# Designing an antibody Fv against a DjlA domain protein

Our target is the co-chaperone DjlA N-terminal domain-containing protein.

Target sequence: MFCDGVADLDASERARYADLLVLIAAADGELVREEIQLLEGFMGRAMVHPEARTSIRQGLFDTNRLSNLLKNAEQETLRYVLRDGVLLAAADGDYDRRELRILKKIAAAAEMSEDELKSLFDWVSRGWEWHADGINLAMLPARNGSLSE

Starting Fv, with each chain numbered sequentially: VH: EVQLQESGPSLVKPSQTLSLTCSVTGDSIEDGRWSWIRKFPGNKLEYMGYIIFLDVTNYHPSLKSRISITRDTSKNQHYLQLSSVTTEDTATYYCANDGLLYWGEGTLVTVSA VL: DIVLTQSPATLSVTPGDSVSLSCRASQSVGSLLHWYQQKSHESPRLLIKYASTLMSGIPSRFSGSGSGTDFTLSINSVETEDFGMYFCQQSSNLRYTFGGGTKLEIK

In silico complex, binder last:
């Protein structure tokens, strides 16, 4: 997460990465605040050009666009998209079917096996548990581990 | 129109396995998120878990050792199994689709000797 | 788990009154808070998602507000069909939780 190779991709592949993440996040027709915040973080780490960010944030969605973005995509790019795309799909606590369909198509283009993709979802679930533990630990010295106070 | 219907026994003995079926019409379960929720006496709702494509599941931590959610896409059904039940598992059980937009009618399961 | 505390537990009103139902989360859930109505012998019905987005087919007298830990469901000019149970639910993590509910009943 913190030491990330996305910024080392070519500018065209960084733009492809960002476009693919927008397609995932906008699959259900609207971006919620939590998705926008996470998506902005991903695009910032990828060093996506400000003008491209503006177009991408408009949330334009087109199924033909997915096929075009996958054409000749580098495998490394698609792997970053899958990692961050599952994180993005989980951001609102709900795996929407349209997001899952896009992730499935990207995984096929990345030649990721079903077991590998399942492992990625499992990894995201463990990450949420790890994050929750961190929040609880940060409530020390309260000892109760709760924000209800 | 999406419709979900729970089915299964209404009475289960302690220590047995509760098994329920959710039958879905008007939509395919091949995609999407398919959930189980239960409502205890006293109107307390508990989200039990879900299944998505590739049979990826996520379960409430308190149930993780006892719960299994599976699906059969050829029958357009998904299933709940809850092992080692006690009287505390007496509840109305619901299945629901993505985002909990559509719910089944619910089925009351009583756990009693 | 994130605890959702709904208040009041019971709200007795006359049709035509305007009401507000409270849901408080034990930690921030951002905007990821949803409202359901459940009438007697019926399944829960999603009214509002993401704190304030009214679902299609839900009357405009329903509205939601709040973010973080404090959320409100408002019903402007309660109608007889609105009586029943109201639940909040959070989805800020994959372990969804529900509030204890508020019963809206006729006075």
């Amino acid at each position: 997460m913190f030491c990330d190779g996305v910024a080392d991709l070519d500018a065209s592949e960084r733009a492809r990465y960002a476009d693919l993440l927008v397609l995932i996040a906008a699959a259900d027709g609207e971006l919620v605040r939590e998705e926008i915040q996470l998506l902005e973080g991903f695009m910032g780490r990828a060093m996506v050009h400000p003008e491209a960010r503006t177009s991408i944030r408009q949330g334009l969605f087109d199924t033909n666009r997915l096929s075009n973005l996958l054409k000749n995509a580098e495998q490394e790019t698609l792997r970053y998209v899958l990692r961050d795309g599952v994180l993005l799909a989980a951001a609102d606590g709900d795996y929407d079917r349209r997001e899952l369909r896009i992730l499935k198509k990207i995984a096929a283009a990345a030649e990721m096996s079903e077991d590998e993709l399942k492992s990625l979802f499992d990894w995201v679930s463990r990450g949420w548990e790890w994050h929750a533990d961190g929040i609880n630990l940060a409530m020390l010295p309260a000892r109760n581990g709760s924000l209800s106070e | 129109e999406v419709q979900l219907q729970e089915s299964g026994p209404s009475l289960v003995k302690p220590s047995q396995t509760l098994s329920l079926t959710c039958s879905v019409t008007g939509d395919s379960i091949e995609d999407g998120r398919w959930s189980w929720i239960r409502k205890f006496p006293g109107n307390k709702l508990e989200y039990m878990g879900y299944i998505i494509f590739l049979d990826v599941t996520n379960y409430h931590p308190s149930l993780k050792s006892r719960i299994s959610i599976t699906r059969d896409t050829s029958k357009n059904q998904h299933y709940l199994q809850l092992s080692s039940v006690t009287t505390e598992d007496t509840a109305t059980y619901y299945c629901a689709n993505d985002g909990l937009l559509y719910w089944g009618e619910g089925t009351l399961v009583t756990v009693s000797a | 788990d994130i605890v959702l505390t709904q208040s009041p537990a019971t709200l007795s009103v006359t049709p035509g009154d305007s009401v507000s139902l409270s849901c408080r989360a034990s930690q921030s859930v951002g905007s990821l808070l949803h409202w359901y109505q459940q009438k007697s012998h019926e399944s829960p019905r999603l009214l509002i998602k993401y704190a304030s987005t009214l679902m299609s087919g839900i009357p405009s007298r329903f509205s939601g507000s709040g973010s973080g830990t404090d959320f409100t469901l408002s019903i402007n000019s309660v109608e007889t069909e609105d009586f029943g149970m109201y639940f909040c639910q959070q989805s800020s993590n994959l372990r969804y939780t529900f509030g204890g509910g508020t019963k809206l009943e006729i006075k």

Every structure and binding outcome here is a computational prediction, and none comes from an assay.

## 1. Heavy D55->Y and light Q27->I

The binder with heavy D55->Y and light Q27->I is a weaker predicted hit than the incumbent, our starting design. Light I27 gains packing on target I135, but heavy Y55 gives up a backbone hydrogen bond to target K118. The loss may outweigh the gain.

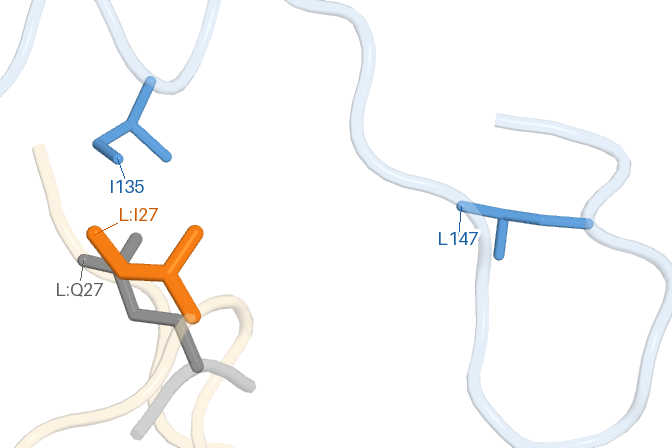
Light Q27->I with target I135 and L147, showing the old side chain in gray, the new in orange and the target in blue. Throughout, dashed lines are the polar contacts of just the one model drawn; the description keeps to bonds found in a majority of the models.

## 2. Heavy L54->K and heavy D98->Y

Judged against the incumbent, heavy L54->K with heavy D98->Y confers greatly diminished predicted binding. Originally, heavy L54 rests against target E114 and L117, and heavy D98 forms a salt bridge with target R97. This candidate cannot be placed reliably, so we can only suspect that disturbing those contacts hurts.

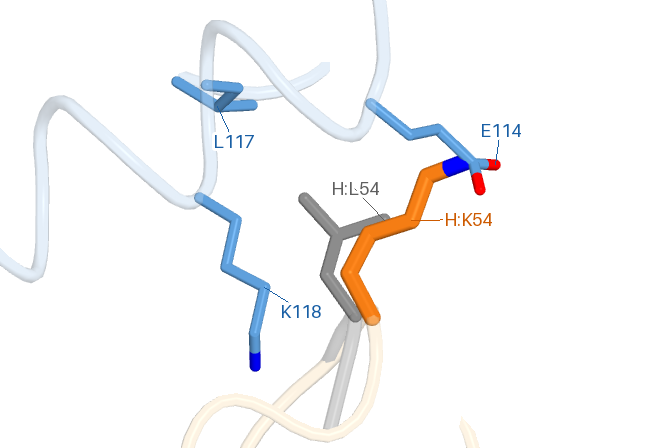
Heavy L54->K, laid onto the earlier pose, with target E114, L117 and K118.

## 3. Heavy D31->S and heavy Y50->V

We set heavy D31->S with heavy Y50->V against the incumbent and find its modelled binding far inferior. No dependable pose emerges. Serine cannot keep the salt bridge to target R101, and valine is probably too short to replace tyrosine against target Y95.

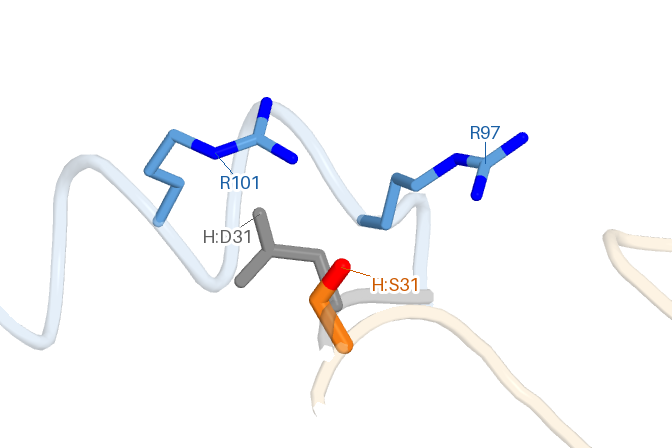
Heavy D31->S with target R97 and R101.

## 4. Heavy R33->K and heavy D98->M

In silico, affinity with heavy R33->K and heavy D98->M is on par with the incumbent, which stays. The lysine keeps the salt bridge to target D94 and adds a hydrogen bond to the backbone of target G93. The methionine trades a salt bridge with target R97 for packing, so that charge pair appears replaceable here.

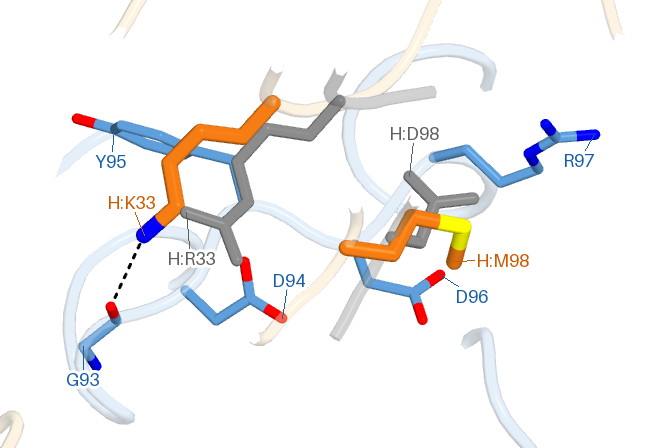
Heavy R33->K and heavy D98->M with target G93, D94 and R97.

## 5. Heavy L54->Q and heavy G99->N

Predicted binding with heavy L54->Q and heavy G99->N trails the incumbent's by a wide margin. The pose is uncertain, but polar glutamine may suit target L117 poorly. Heavy G99 only grazes target D94, and we cannot separate out the cost of replacing it.

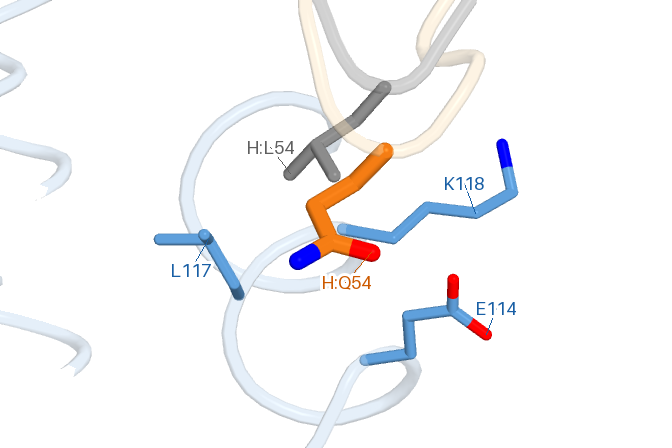
Heavy L54->Q with target E114, L117 and K118.

## 6. Heavy G32->L and light S28->V

Heavy G32->L with light S28->V is predicted to render the binder less potent. Heavy G32 hardly meets target R97, light S28 has no stable contact, and the candidate has no trustworthy pose, so contacts explain little. Perhaps the heavy loop needs glycine's small size or flexibility.

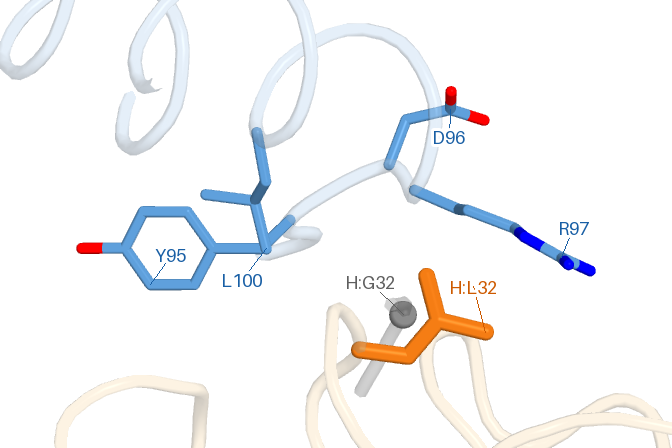
Heavy G32->L with target Y95, D96, R97 and L100.

## 7. Heavy G32->I and heavy L54->R

With heavy G32->I and heavy L54->R, we get a much weaker predicted hit than the incumbent. Again the pose is unresolved. A branched residue in place of glycine could strain the loop, and a charge may sit badly where leucine meets target L117.

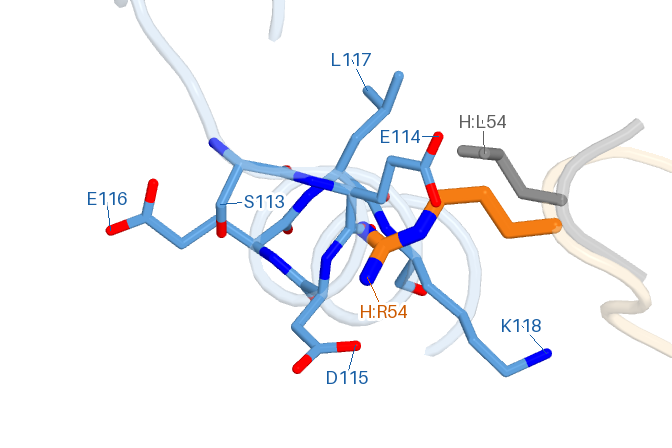
Heavy L54->R, laid onto the earlier pose, with target E114, L117 and K118.

## 8. Heavy L54->Y and light Y96->L

Judged against the incumbent, heavy L54->Y with light Y96->L confers essentially no change in computed binding. Heavy Y54 preserves the packing on target E114 and L117, suggesting that a ring can supply leucine's nonpolar surface. Light L96 loses the hydrogen bond and most of the contact with target G93, without evident net cost. We keep the incumbent.

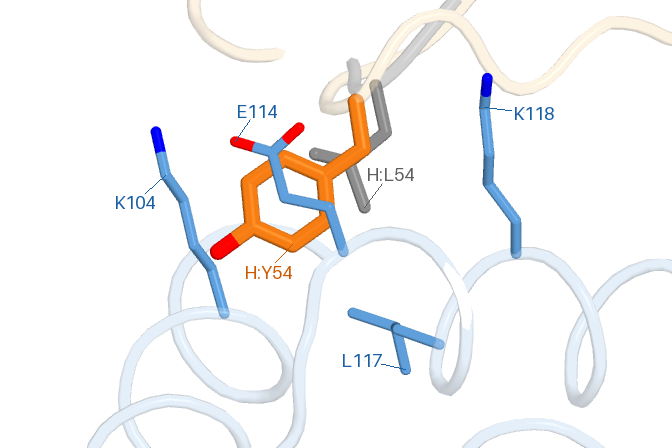
Heavy L54->Y with target K104, E114, L117 and K118.

## 9. Heavy S28->R and heavy G99->K

Set against the incumbent, the candidate with heavy S28->R and heavy G99->K is indistinguishable in predicted binding. Heavy R28, like the serine, finds no lasting partner. Heavy K99 goes from glycine's faint contact to salt bridges with target D28, D94 and D96. Why no benefit? Stripping water from those charges may cost as much as pairing them returns.

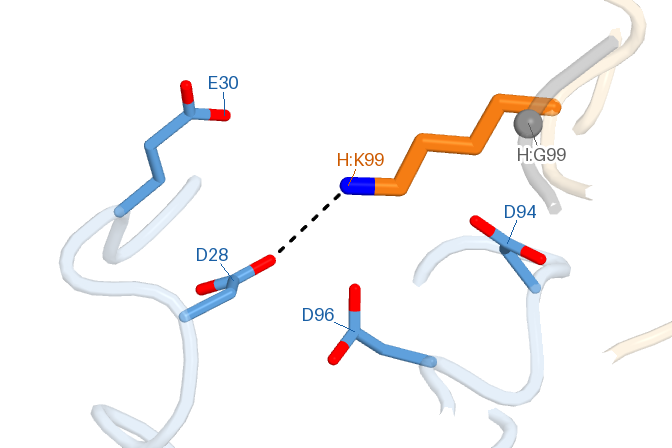
Heavy G99->K with target D28, E30, D94 and D96.

## 10. Light L32->Y and light N93->F

In silico, affinity with light L32->Y and light N93->F declines relative to the incumbent. Light Y32 still lies against target E34 and D92 and adds target V32, while light F93 stays on target W128. The contacts do not account for this decline.

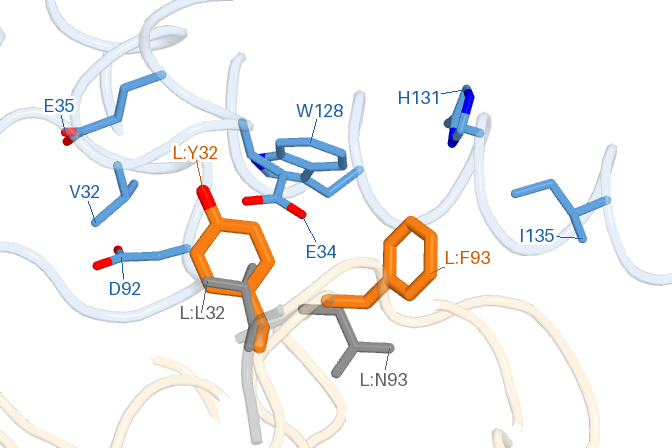
Light L32->Y and light N93->F with target V32, E34, D92 and W128.

## 11. Heavy D55->W and light Q27->M

Modelled binding with heavy D55->W and light Q27->M resembles that of the incumbent, still our starting design. The tryptophan exchanges a backbone hydrogen bond for packing on target E114 and K118, and the methionine reaches target I135 and N136. Meanwhile, heavy L54 and light N93 lose their packing, so gains and losses may cancel.

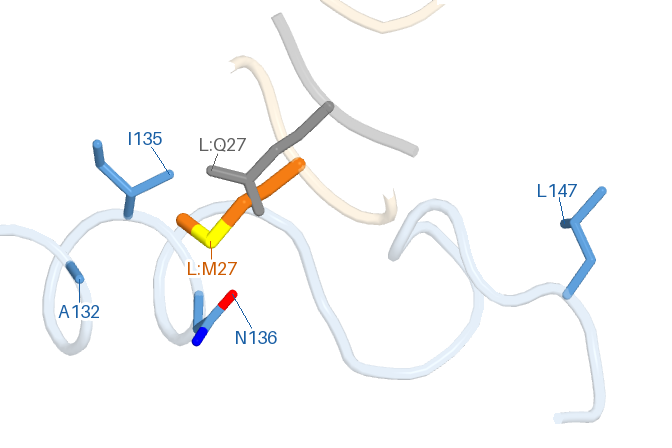
Light Q27->M with target A132, I135, N136 and L147.

## 12. Light L32->I and light L94->H

Light L32->I with light L94->H is predicted to render the binder more potent. The isoleucine retains target E34 and D92 as partners. The histidine keeps target G93 and W128, adds packing on target A90 and Y95, and hydrogen bonds to that alanine's backbone.

A ring that both packs and bonds plausibly suits this mix of aromatic side chains and backbone, although we cannot credit either mutation alone. Light S91 loses its hydrogen bond to the backbone of target D92. Both mutations enter the new incumbent.

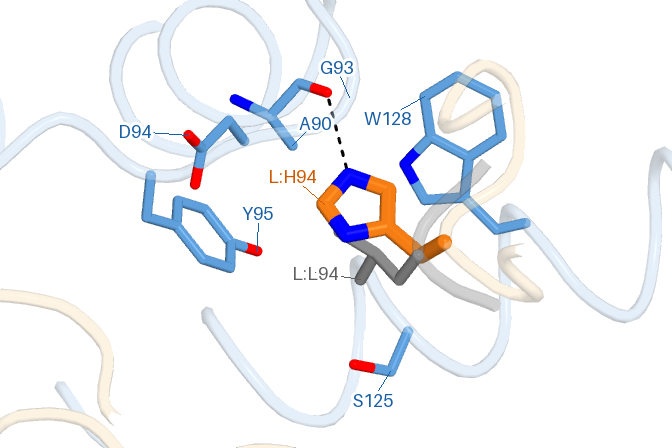
Light L94->H with target A90, G93, Y95 and W128.

## 13. Heavy F53->L and light Y50->F

The binder with heavy F53->L and light Y50->F is a weaker predicted hit than this incumbent. The leucine holds target L100 and F121 but no longer reaches target K104 and L117. Light F50, lacking a hydroxyl, loses the hydrogen bond and packing with target D92. Both swaps look conservative, yet either loss could matter.

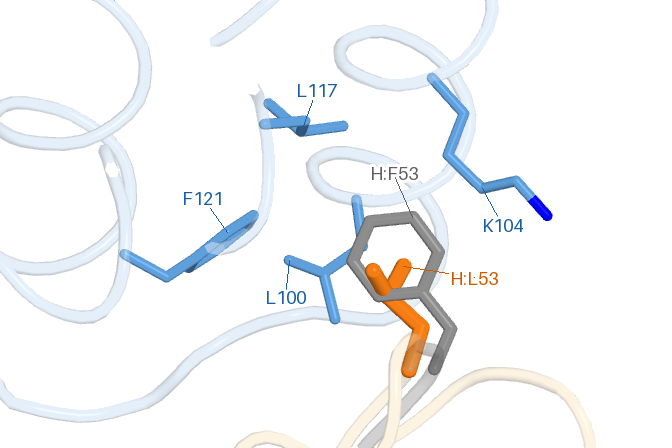
Heavy F53->L with target L100, K104, L117 and F121.

## 14. Heavy I52->W and light S92->Y

Judged against the incumbent, heavy I52->W with light S92->Y confers sharply diminished computed binding. Heavy I52 nestles among target Y95, L100 and F121, where tryptophan may be too large. Light S92 only brushes target W128. Without a reliable pose, crowding at either position remains a guess.

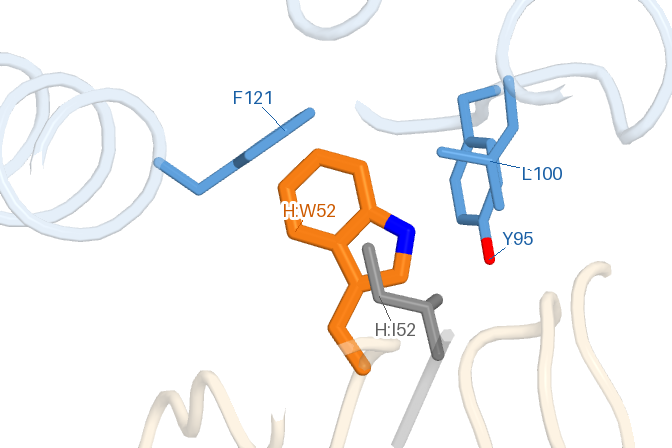
Heavy I52->W with target Y95, L100 and F121.

## 15. Heavy G32->D and light H94->A

We set heavy G32->D with light H94->A against the incumbent, and its predicted binding is far inferior. We have no convincing pose, but alanine lacks the ring that spans target A90, G93, Y95 and W128. Replacing heavy G32 may again disturb its loop.

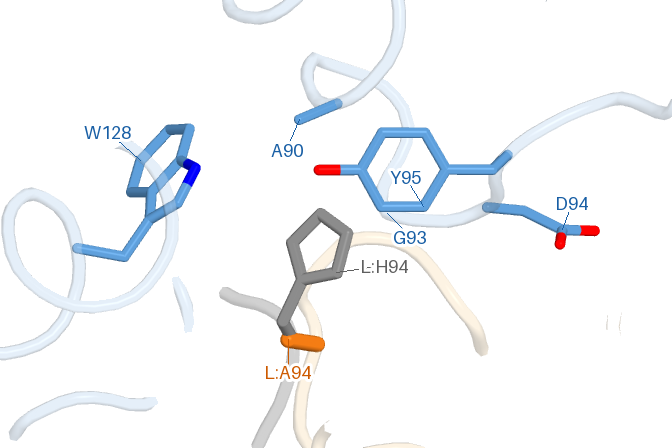
Light H94->A with target A90, G93, Y95 and W128.

## 16. Heavy R33->Q and light S91->T

In silico, affinity with heavy R33->Q and light S91->T improves over the incumbent. The glutamine swaps a salt bridge with target D94 for a hydrogen bond to the backbone of target Y95, while the threonine stays against target G93. A neutral amide may be cheaper to bury, or the extra methyl may improve the fit. We carry both forward, even though heavy D98 now sits near the like-charged target D96.

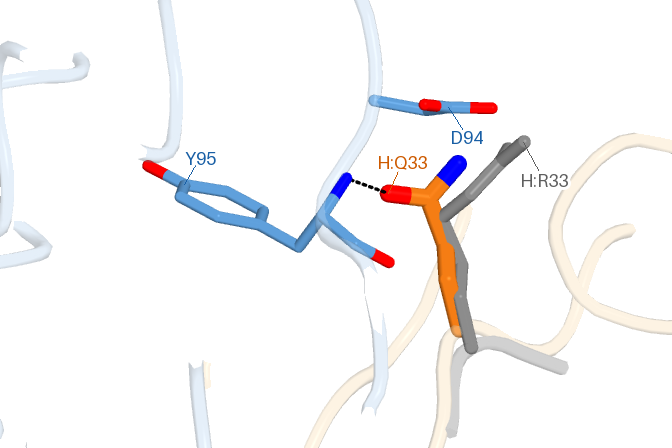
Heavy R33->Q with target D94 and Y95.

## 17. Heavy W34->Y and light N93->G

Predicted binding with heavy W34->Y and light N93->G surpasses the incumbent's. Where tryptophan scarcely reaches target R97, tyrosine makes a hydrogen bond, and heavy D98 is no longer close to target D96. Both effects could help. Light G93 largely lets go of target W128, a contact that several evenly matched candidates also lose. We keep both mutations.

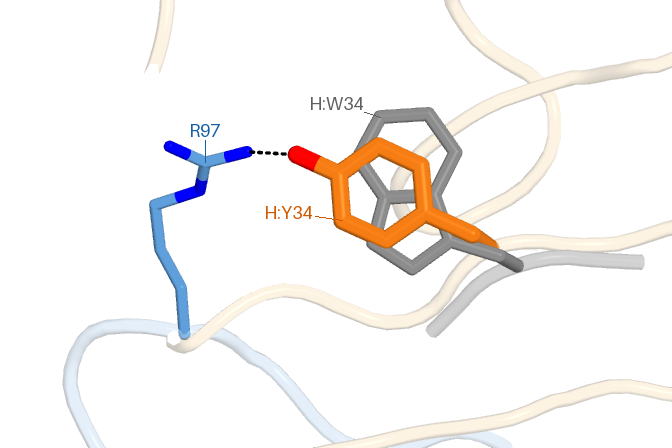
Heavy W34->Y with target R97.

## What this target wants from a binder

Candidate 17 is our best design, carrying heavy R33->Q and W34->Y with light L32->I, S91->T, N93->G and L94->H. Its predicted binding is far better than at the start, and confidence in its modelled interface is moderate.

Final sequence: VH: EVQLQESGPSLVKPSQTLSLTCSVTGDSIEDGQYSWIRKFPGNKLEYMGYIIFLDVTNYHPSLKSRISITRDTSKNQHYLQLSSVTTEDTATYYCANDGLLYWGEGTLVTVSA VL: DIVLTQSPATLSVTPGDSVSLSCRASQSVGSILHWYQQKSHESPRLLIKYASTLMSGIPSRFSGSGSGTDFTLSINSVETEDFGMYFCQQTSGHRYTFGGGTKLEIK

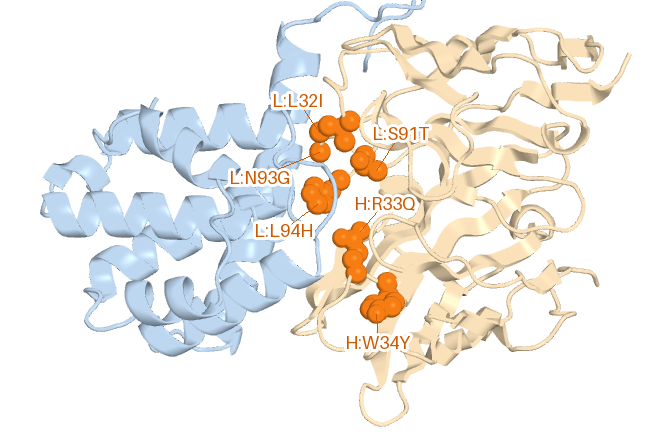
The final complex, with the target pale blue, the binder pale orange and side chains that differ from the start as orange spheres.

So what should we take away? The predictions favor a hydrophobic core, with heavy Y50, I52, F53, L54 and V56 covering target Y95, L100, L117 and F121. That suggests keeping rings at heavy 50 and 53, a compact aliphatic residue at heavy 52, and leucine or tyrosine at heavy 54.

Along target A90 to Y95, they favor side chains that both pack and hydrogen bond, such as light H94, light Y50 and heavy Q33, with compact light I32 and T91 alongside. The best design meets target R97, R101 and K104 with acidic heavy residues, and also offers that first arginine a hydrogen bond from heavy Y34.

The predictions argue against replacing heavy G32, putting lysine, arginine or glutamine at heavy 54, or adding large rings at heavy 52 or light 32, 92 and 93. Because the mutations come in pairs, each of these preferences is an inference. And extra salt bridges alone do not guarantee stronger predicted binding.